The target is an HPt domain-containing protein.

Target sequence: MNSSFDRQRSLEELEGRRWPEPSPDATDLVKSVHALRARPIGLLGVEELRRLIGQDVGLPFLLPLALEILRDTAPAQADGGFYDDDLLSAVLTVDPATWVHAPHLAQELKGVLAALSDMSPYIESDIRSFMRAASG

Starting binder sequence: MPEELSPEDLIEAMEIQEKAFKAKDAKESAEVILEAAKKNPTITEFIFRKFWSDMDEERRREFIEALKEL

The predicted pose of the binder on its target:
Amino acid sequence: MNSSFDRQRSLEELEGRRWPEPSPDATDLVKSVHALRARPIGLLGVEELRRLIGQDVGLPFLLPLALEILRDTAPAQADGGFYDDDLLSAVLTVDPATWVHAPHLAQELKGVLAALSDMSPYIESDIRSFMRAASG
Amino acid sequence: MPEELSPEDLIEAMEIQEKAFKAKDAKESAEVILEAAKKNPTITEFIFRKFWSDMDEERRREFIEALKEL
């Protein structure tokens, strides 16, 4: 069953806008984000989601997808691997106004965090920042 | 959702991030961030938040000390 958004659509389609074409000299980050905005959101994997969310891109459409992934992977951390926190870190460091405007997503993220253990020191810092933003 | 940076501002901010990340030391990173903030204050919160969140405690100390020198 698909999310509430059509996963066959790209961010360009869902937002109804296209960014300017990047210059040939643009950084790899700029070029990749531009290209990923044209890909159907259902085809974005963990690394692509991390990259977009890490730049506050497409948050209304991508955060639900990222939280779905994080919920599904949290039990694996309890089973004895070091948790790969790149997607989580990106989600924790989005524009803090996000959590004021979308408290249901903040509650989902709190649920994910409650299931985690053995987190790295820098993810702990990101969690503190998120908790401050989400408590307001 | 919160008000987003324009595509043009976000693209500029991403280029500043990568430039600061590739800088040779914390002083050069701080210079890159500060010069960008002076030229386009609109991106200041974004680039600081994203750059800060990527640093561990030691790198954050180095960055703060570098800022004091500028």

Every structure and effect on binding described here is a computed prediction, not a measurement.

Does the p.Glu45His + p.Lys50Met variant bind more tightly or more loosely than the starting binder?

Result: Far more loosely, by prediction, and it cannot be placed reliably on the target. In the binder's third helix, Glu45 only grazes target Pro96, while Lys50 forms a salt bridge with target Asp56 and hydrogen-bonds to the backbone of Gly54 and Thr93. Methionine cannot replace those bonds, a plausible cause, though neither mutation is tested alone.

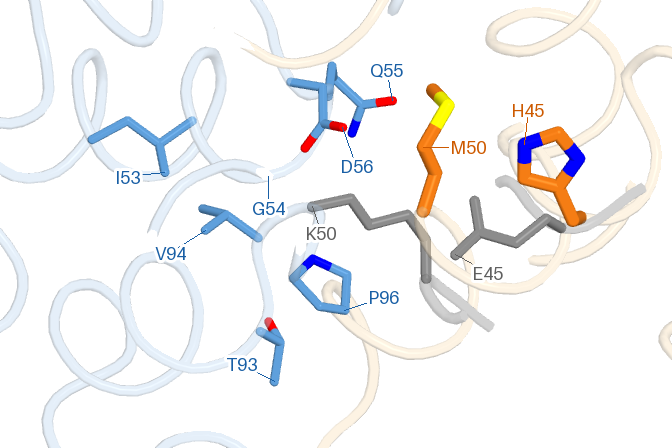
Binder p.Glu45His + p.Lys50Met near target Gly54, Asp56, Thr93 and Pro96, with old side chains gray, new ones orange and target residues blue. Here and below, any dashes link polar atoms that lie close in one sampled model; the description keeps to bonds found in a majority of the models.

After p.Pro7Val + p.Glu15Asp, does binding go down?

Result: No, it is predicted to go up, and this becomes the running best. In the binder's first helix, Val7 rests against target Trp19 as proline did. Asp15 keeps glutamate's contact with target Thr27 and Val30 and adds hydrogen bonds to Thr27's side chain and backbone. The shorter acid seems to suit that loop, although either mutation could contribute.

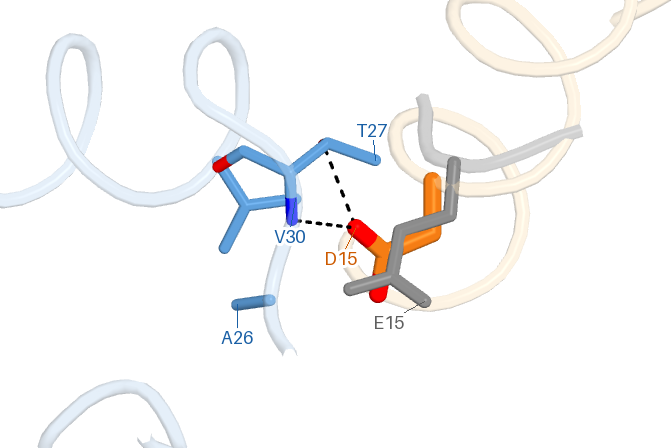
Binder p.Glu15Asp beside target Thr27 and Val30.

Does binding get worse or better with p.Pro2Gly?

Result: Most likely neither, according to the prediction. In the running best, position 2 of the binder's N-terminal loop has no lasting hold on the target, and glycine adds none. Proline stays.

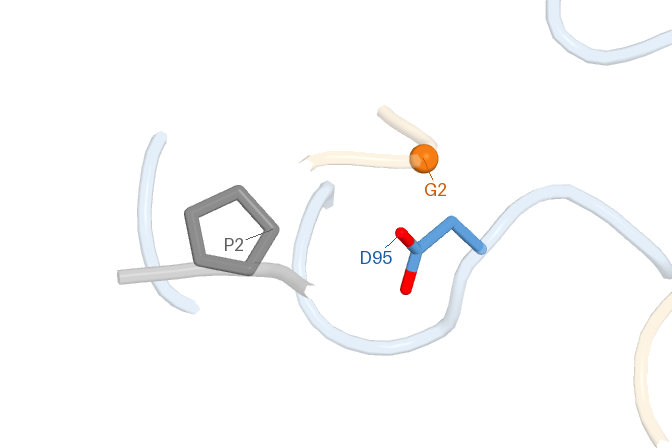
Binder p.Pro2Gly near target Asp95, with the old binder overlaid on the new pose.

How should p.Lys22Arg rank against the running best?

Result: Level with it in predicted binding, so lysine stays. In the binder's first helix, Lys22 only brushes target Asp28, whereas arginine forms a salt bridge with it. Exposed ion pairs often add little, which may apply here.

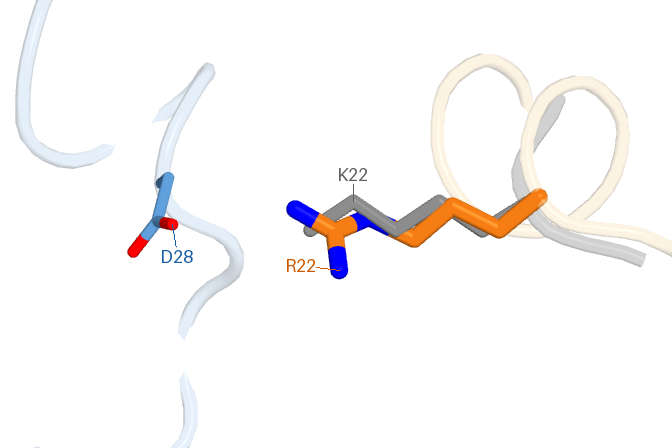
Binder p.Lys22Arg beside target Asp28.

Does p.Val7Phe + p.Glu18His bind better or worse than the running best?

Result: Much worse; computed binding drops and the pair is discarded. Binder Phe7 reaches target Pro20 as well as Trp19, but binder Ile11 loses Trp19. In the same helix, His18 still touches target Thr27 but lacks glutamate's hydrogen bonds to Thr27 and the backbone of Asp28 and Leu29. Either mutation could be responsible.

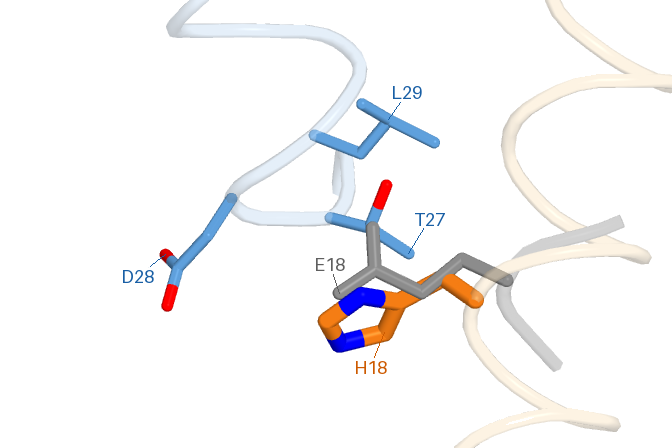
Binder p.Glu18His beside target Thr27, Asp28 and Leu29.

Does p.Pro2Met bind more tightly or more loosely?

Result: Neither; it is expected to bind about as well and is not kept. Like proline, the longer methionine at binder position 2 finds no stable partner on the target.

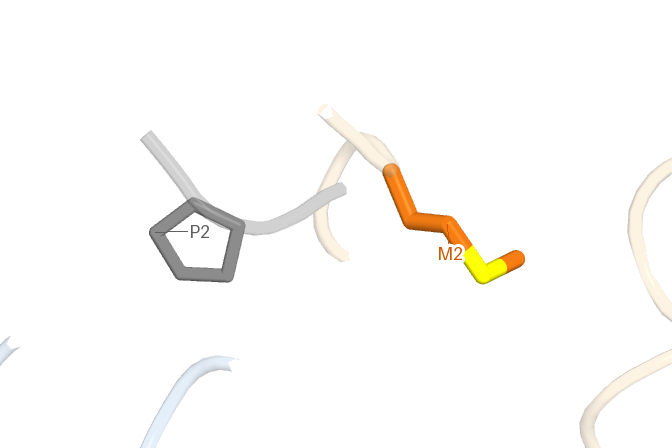
Binder p.Pro2Met, with the old binder overlaid on the new pose and no target residue close enough to draw.

After p.Phe46Tyr, does binding go down?

Result: No, modelled binding goes up, giving a new running best. In the binder's third helix, Phe46 lies against target Gln55 and Asp56. Tyrosine keeps the ring and adds a hydroxyl that probably suits this polar patch: it hydrogen-bonds to Asp56 and the Gln55 backbone. Binder Pro2 now meets target Asp56, and binder Arg49 shifts its salt bridge from Asp56 to Asp95.

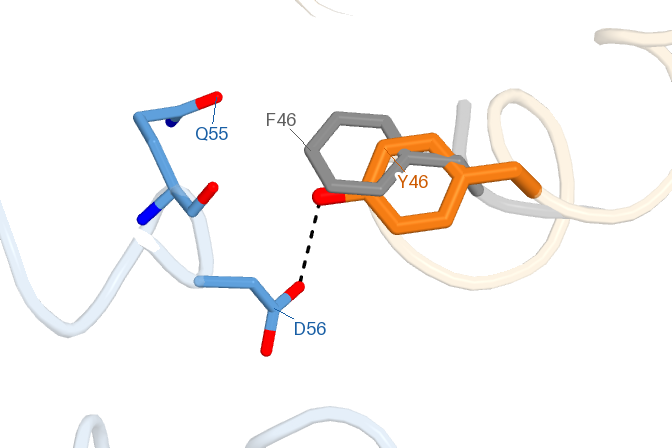
Binder p.Phe46Tyr beside target Gln55 and Asp56.

Does binding get worse or better with p.Pro2Thr?

Result: Much worse, the prediction says, so proline stays. Binder Pro2 now nestles against target Asp56 and Asp95, whereas threonine makes no lasting contact. Binder Tyr46 also trades its hydrogen bond to target Asp56 for one to Gln55. In this sequence, threonine seems unable to keep the N-terminus in place.

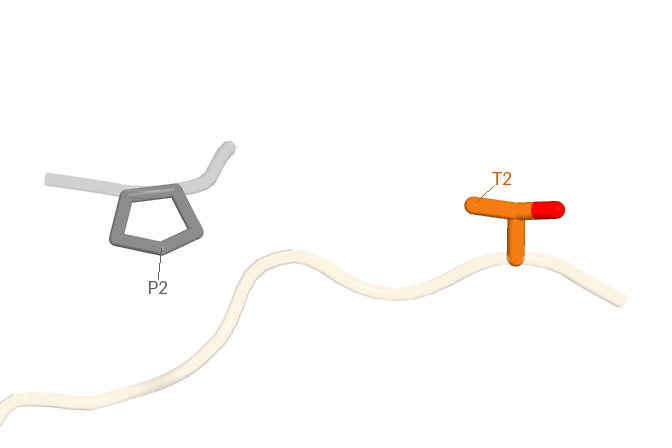
Binder p.Pro2Thr, with the old binder overlaid on the new pose and no target residue within drawing range.

How should p.Glu18Asp rank against the running best?

Result: Level in computed binding, and it is not adopted. Binder Asp18 keeps contact with target Thr27 and Leu29, including the hydrogen bond to Leu29's backbone. It loses the bond to target Asp28's backbone but also avoids that residue's like charge, while binder Lys22 gains a salt bridge to Asp28. These effects may cancel.

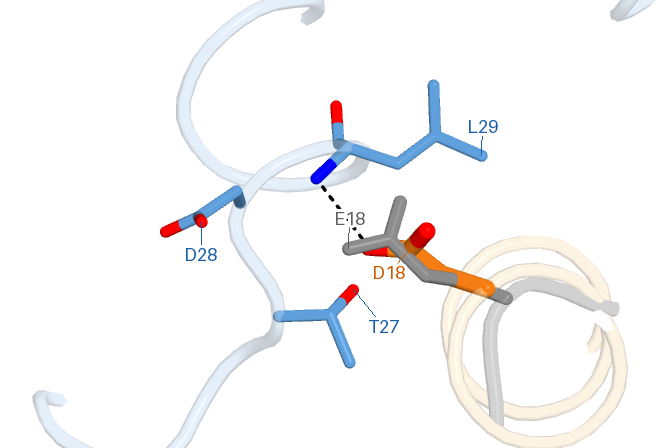
Binder p.Glu18Asp beside target Thr27, Asp28 and Leu29.

Does p.Pro2Thr + p.Glu57Leu bind better or worse?

Result: Far worse; predicted binding drops and neither mutation is kept. Binder Thr2 again loses proline's contacts with target Asp56 and Asp95. Position 57, in the binder's fourth helix, stays off the interface with either residue. Since p.Pro2Thr alone also causes a large drop, it could account for this one.

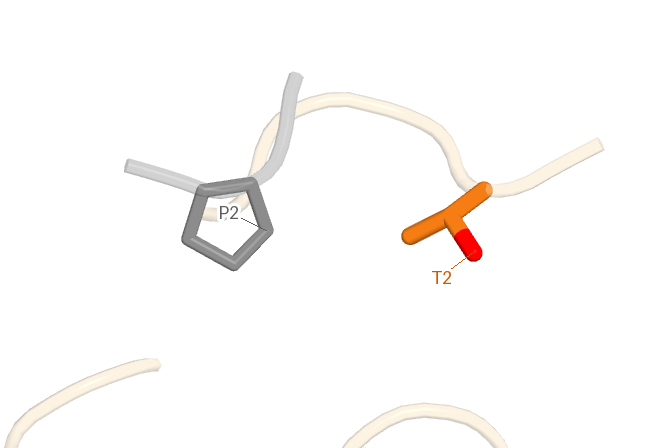
Binder p.Pro2Thr, with the old binder overlaid on the new pose and no target residue nearby to show.

Does p.Met1Glu + p.Glu18Val bind more tightly or more loosely?

Result: Much more loosely, as modelled, so the running best stands. Binder Val18 still touches target Thr27 and Leu29, but its side chain cannot hydrogen-bond to that stretch of backbone. Binder Glu1 loses methionine's faint contact with target Asp56, perhaps through charge repulsion, and binder Pro2 loses Asp56 too. The two effects cannot be separated.

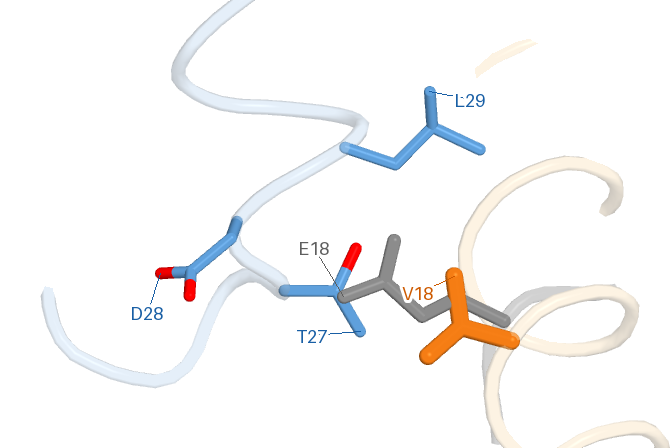
Binder p.Glu18Val beside target Thr27, Asp28 and Leu29.

After p.Val7Met + p.Leu10Gln + p.Asp15Asn + p.Lys50Tyr, does binding go down?

Result: Yes, it is predicted to fall sharply, and the set is dropped. In the binder's first helix, Met7 extends to target Pro20, Gln10 stays against target Trp19 while hydrogen-bonding to the Gln55 and Asp56 backbone, and Asn15 preserves aspartate's contacts. Binder Tyr50 bonds to target Gln55's backbone but gives up lysine's salt bridge to Asp56 and bonds to Gly54 and Thr93. Losing lysine is again a suspect, though only one of several.

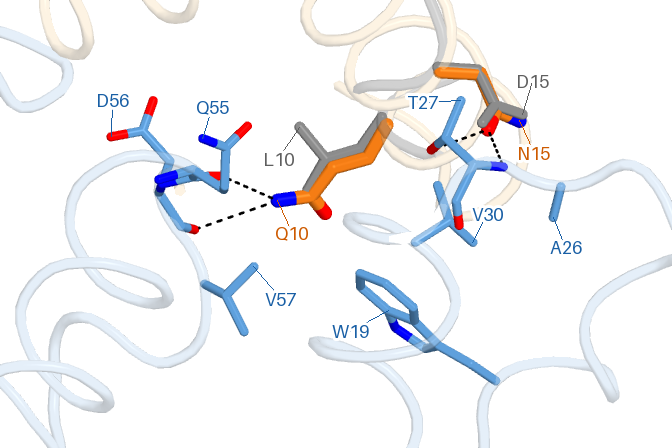
Binder p.Leu10Gln and p.Asp15Asn near target Trp19, Thr27, Val30, Gln55 and Asp56.

Does binding get worse or better with p.Val7Phe alone?

Result: Far worse by prediction, with no dependable binding position, so valine stays. Binder Val7 sits against target Arg17 and Trp19, where a bulky ring may not fit well. This mutation could therefore explain the earlier drop with p.Glu18His, leaving histidine's own effect unknown.

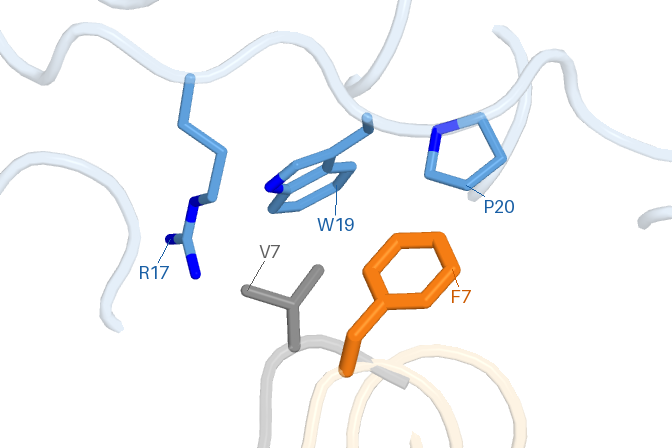
Binder p.Val7Phe near target Arg17, Trp19 and Pro20.

How should p.Glu18Asp + p.Ser53Ala rank against the running best?

Result: Level with it in expected binding, and the pair is set aside. Binder Asp18 behaves as before. In the binder's third helix, Ala53 loses serine's contact with target Thr93, which appears to matter little.

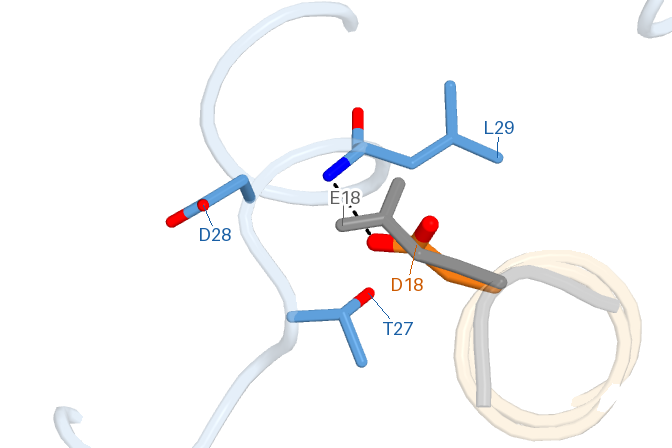
Binder p.Glu18Asp, from the paired variant, beside target Thr27, Asp28 and Leu29.

Does p.Met1Ser + p.Pro2Thr + p.Phe21Asn + p.Met55Gln bind better or worse?

Result: Better; predicted binding improves, and all four mutations are carried forward. Binder Ser1 hydrogen-bonds to target Asp95. Binder Thr2 now lies against target Asp56 and Asp95, hydrogen-bonding to the former and making a backbone hydrogen bond with the latter. Binder positions 21, in the first helix, and 55, in a loop, stay clear of the target before and after. Serine may help seat a threonine that found no hold beside Met1, but no variant isolates that effect.

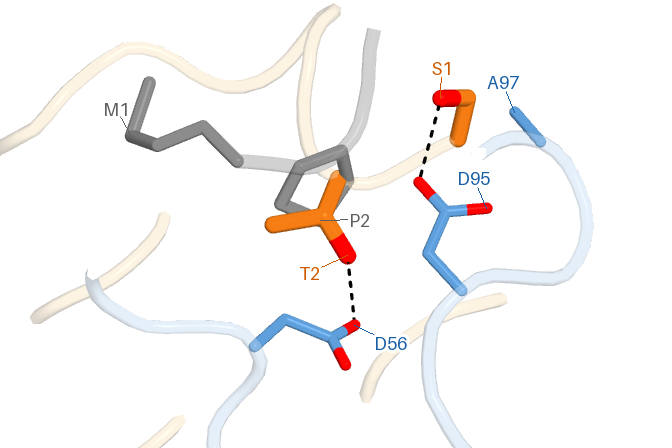
Binder p.Met1Ser and p.Pro2Thr near target Asp56, Asp95 and Ala97.

Does p.Glu18Asp bind more tightly or more loosely than this new running best?

Result: Neither; computed binding is about the same, so glutamate stays. Binder Asp18 again keeps the bond to target Leu29's backbone and loses the one to Asp28's, while binder Lys22 pairs with Asp28.

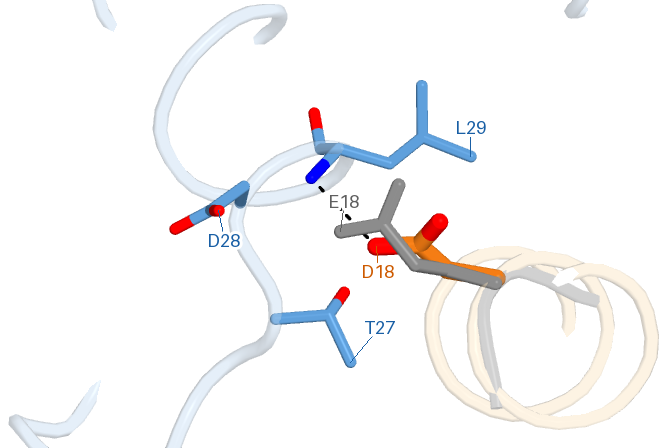
Binder p.Glu18Asp in the updated design, beside target Thr27, Asp28 and Leu29.

The best design overall carries p.Met1Ser + p.Pro2Thr + p.Pro7Val + p.Glu15Asp + p.Phe21Asn + p.Phe46Tyr + p.Met55Gln. It is predicted to bind far better than the starting binder, with a confidently modelled interface.

Final binder sequence: STEELSVEDLIEAMDIQEKANKAKDAKESAEVILEAAKKNPTITEYIFRKFWSDQDEERRREFIEALKEL

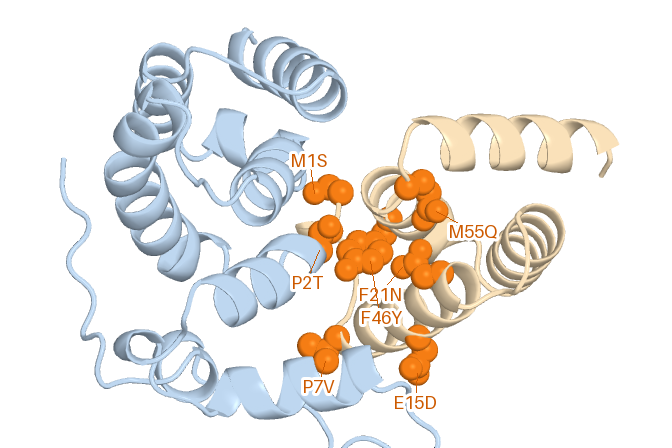
The final complex, with the target pale blue, the binder pale orange and side chains that differ from the start as orange spheres.

What does this target want from a binder?

Along the binder's first helix, the predictions favor nonpolar side chains facing target Trp19, Leu29, Val30 and Val33: a compact Val7, with Leu10, Ile11 and Met14, the last two untested. They favor hydrogen-bond acceptors toward the target's Thr27 to Leu29 stretch, with aspartate at binder position 15 and either acid at 18.

Around target Gly54, Gln55 and Asp56, they favor binder Tyr46 and a positive Lys50, accompanied by the unmutated Gln17 and Arg49. At the binder's N-terminus, they favor the small hydroxyl-bearing Ser1 and Thr2 against target Asp56 and Asp95, though only as part of the set in which they appear together.

The predictions argue against phenylalanine at binder position 7 and against Thr2 introduced alone. Less certainly, since these changes come only in combinations, they argue against removing the positive charge at 50, replacing the acid at 18 or placing an acid at 1.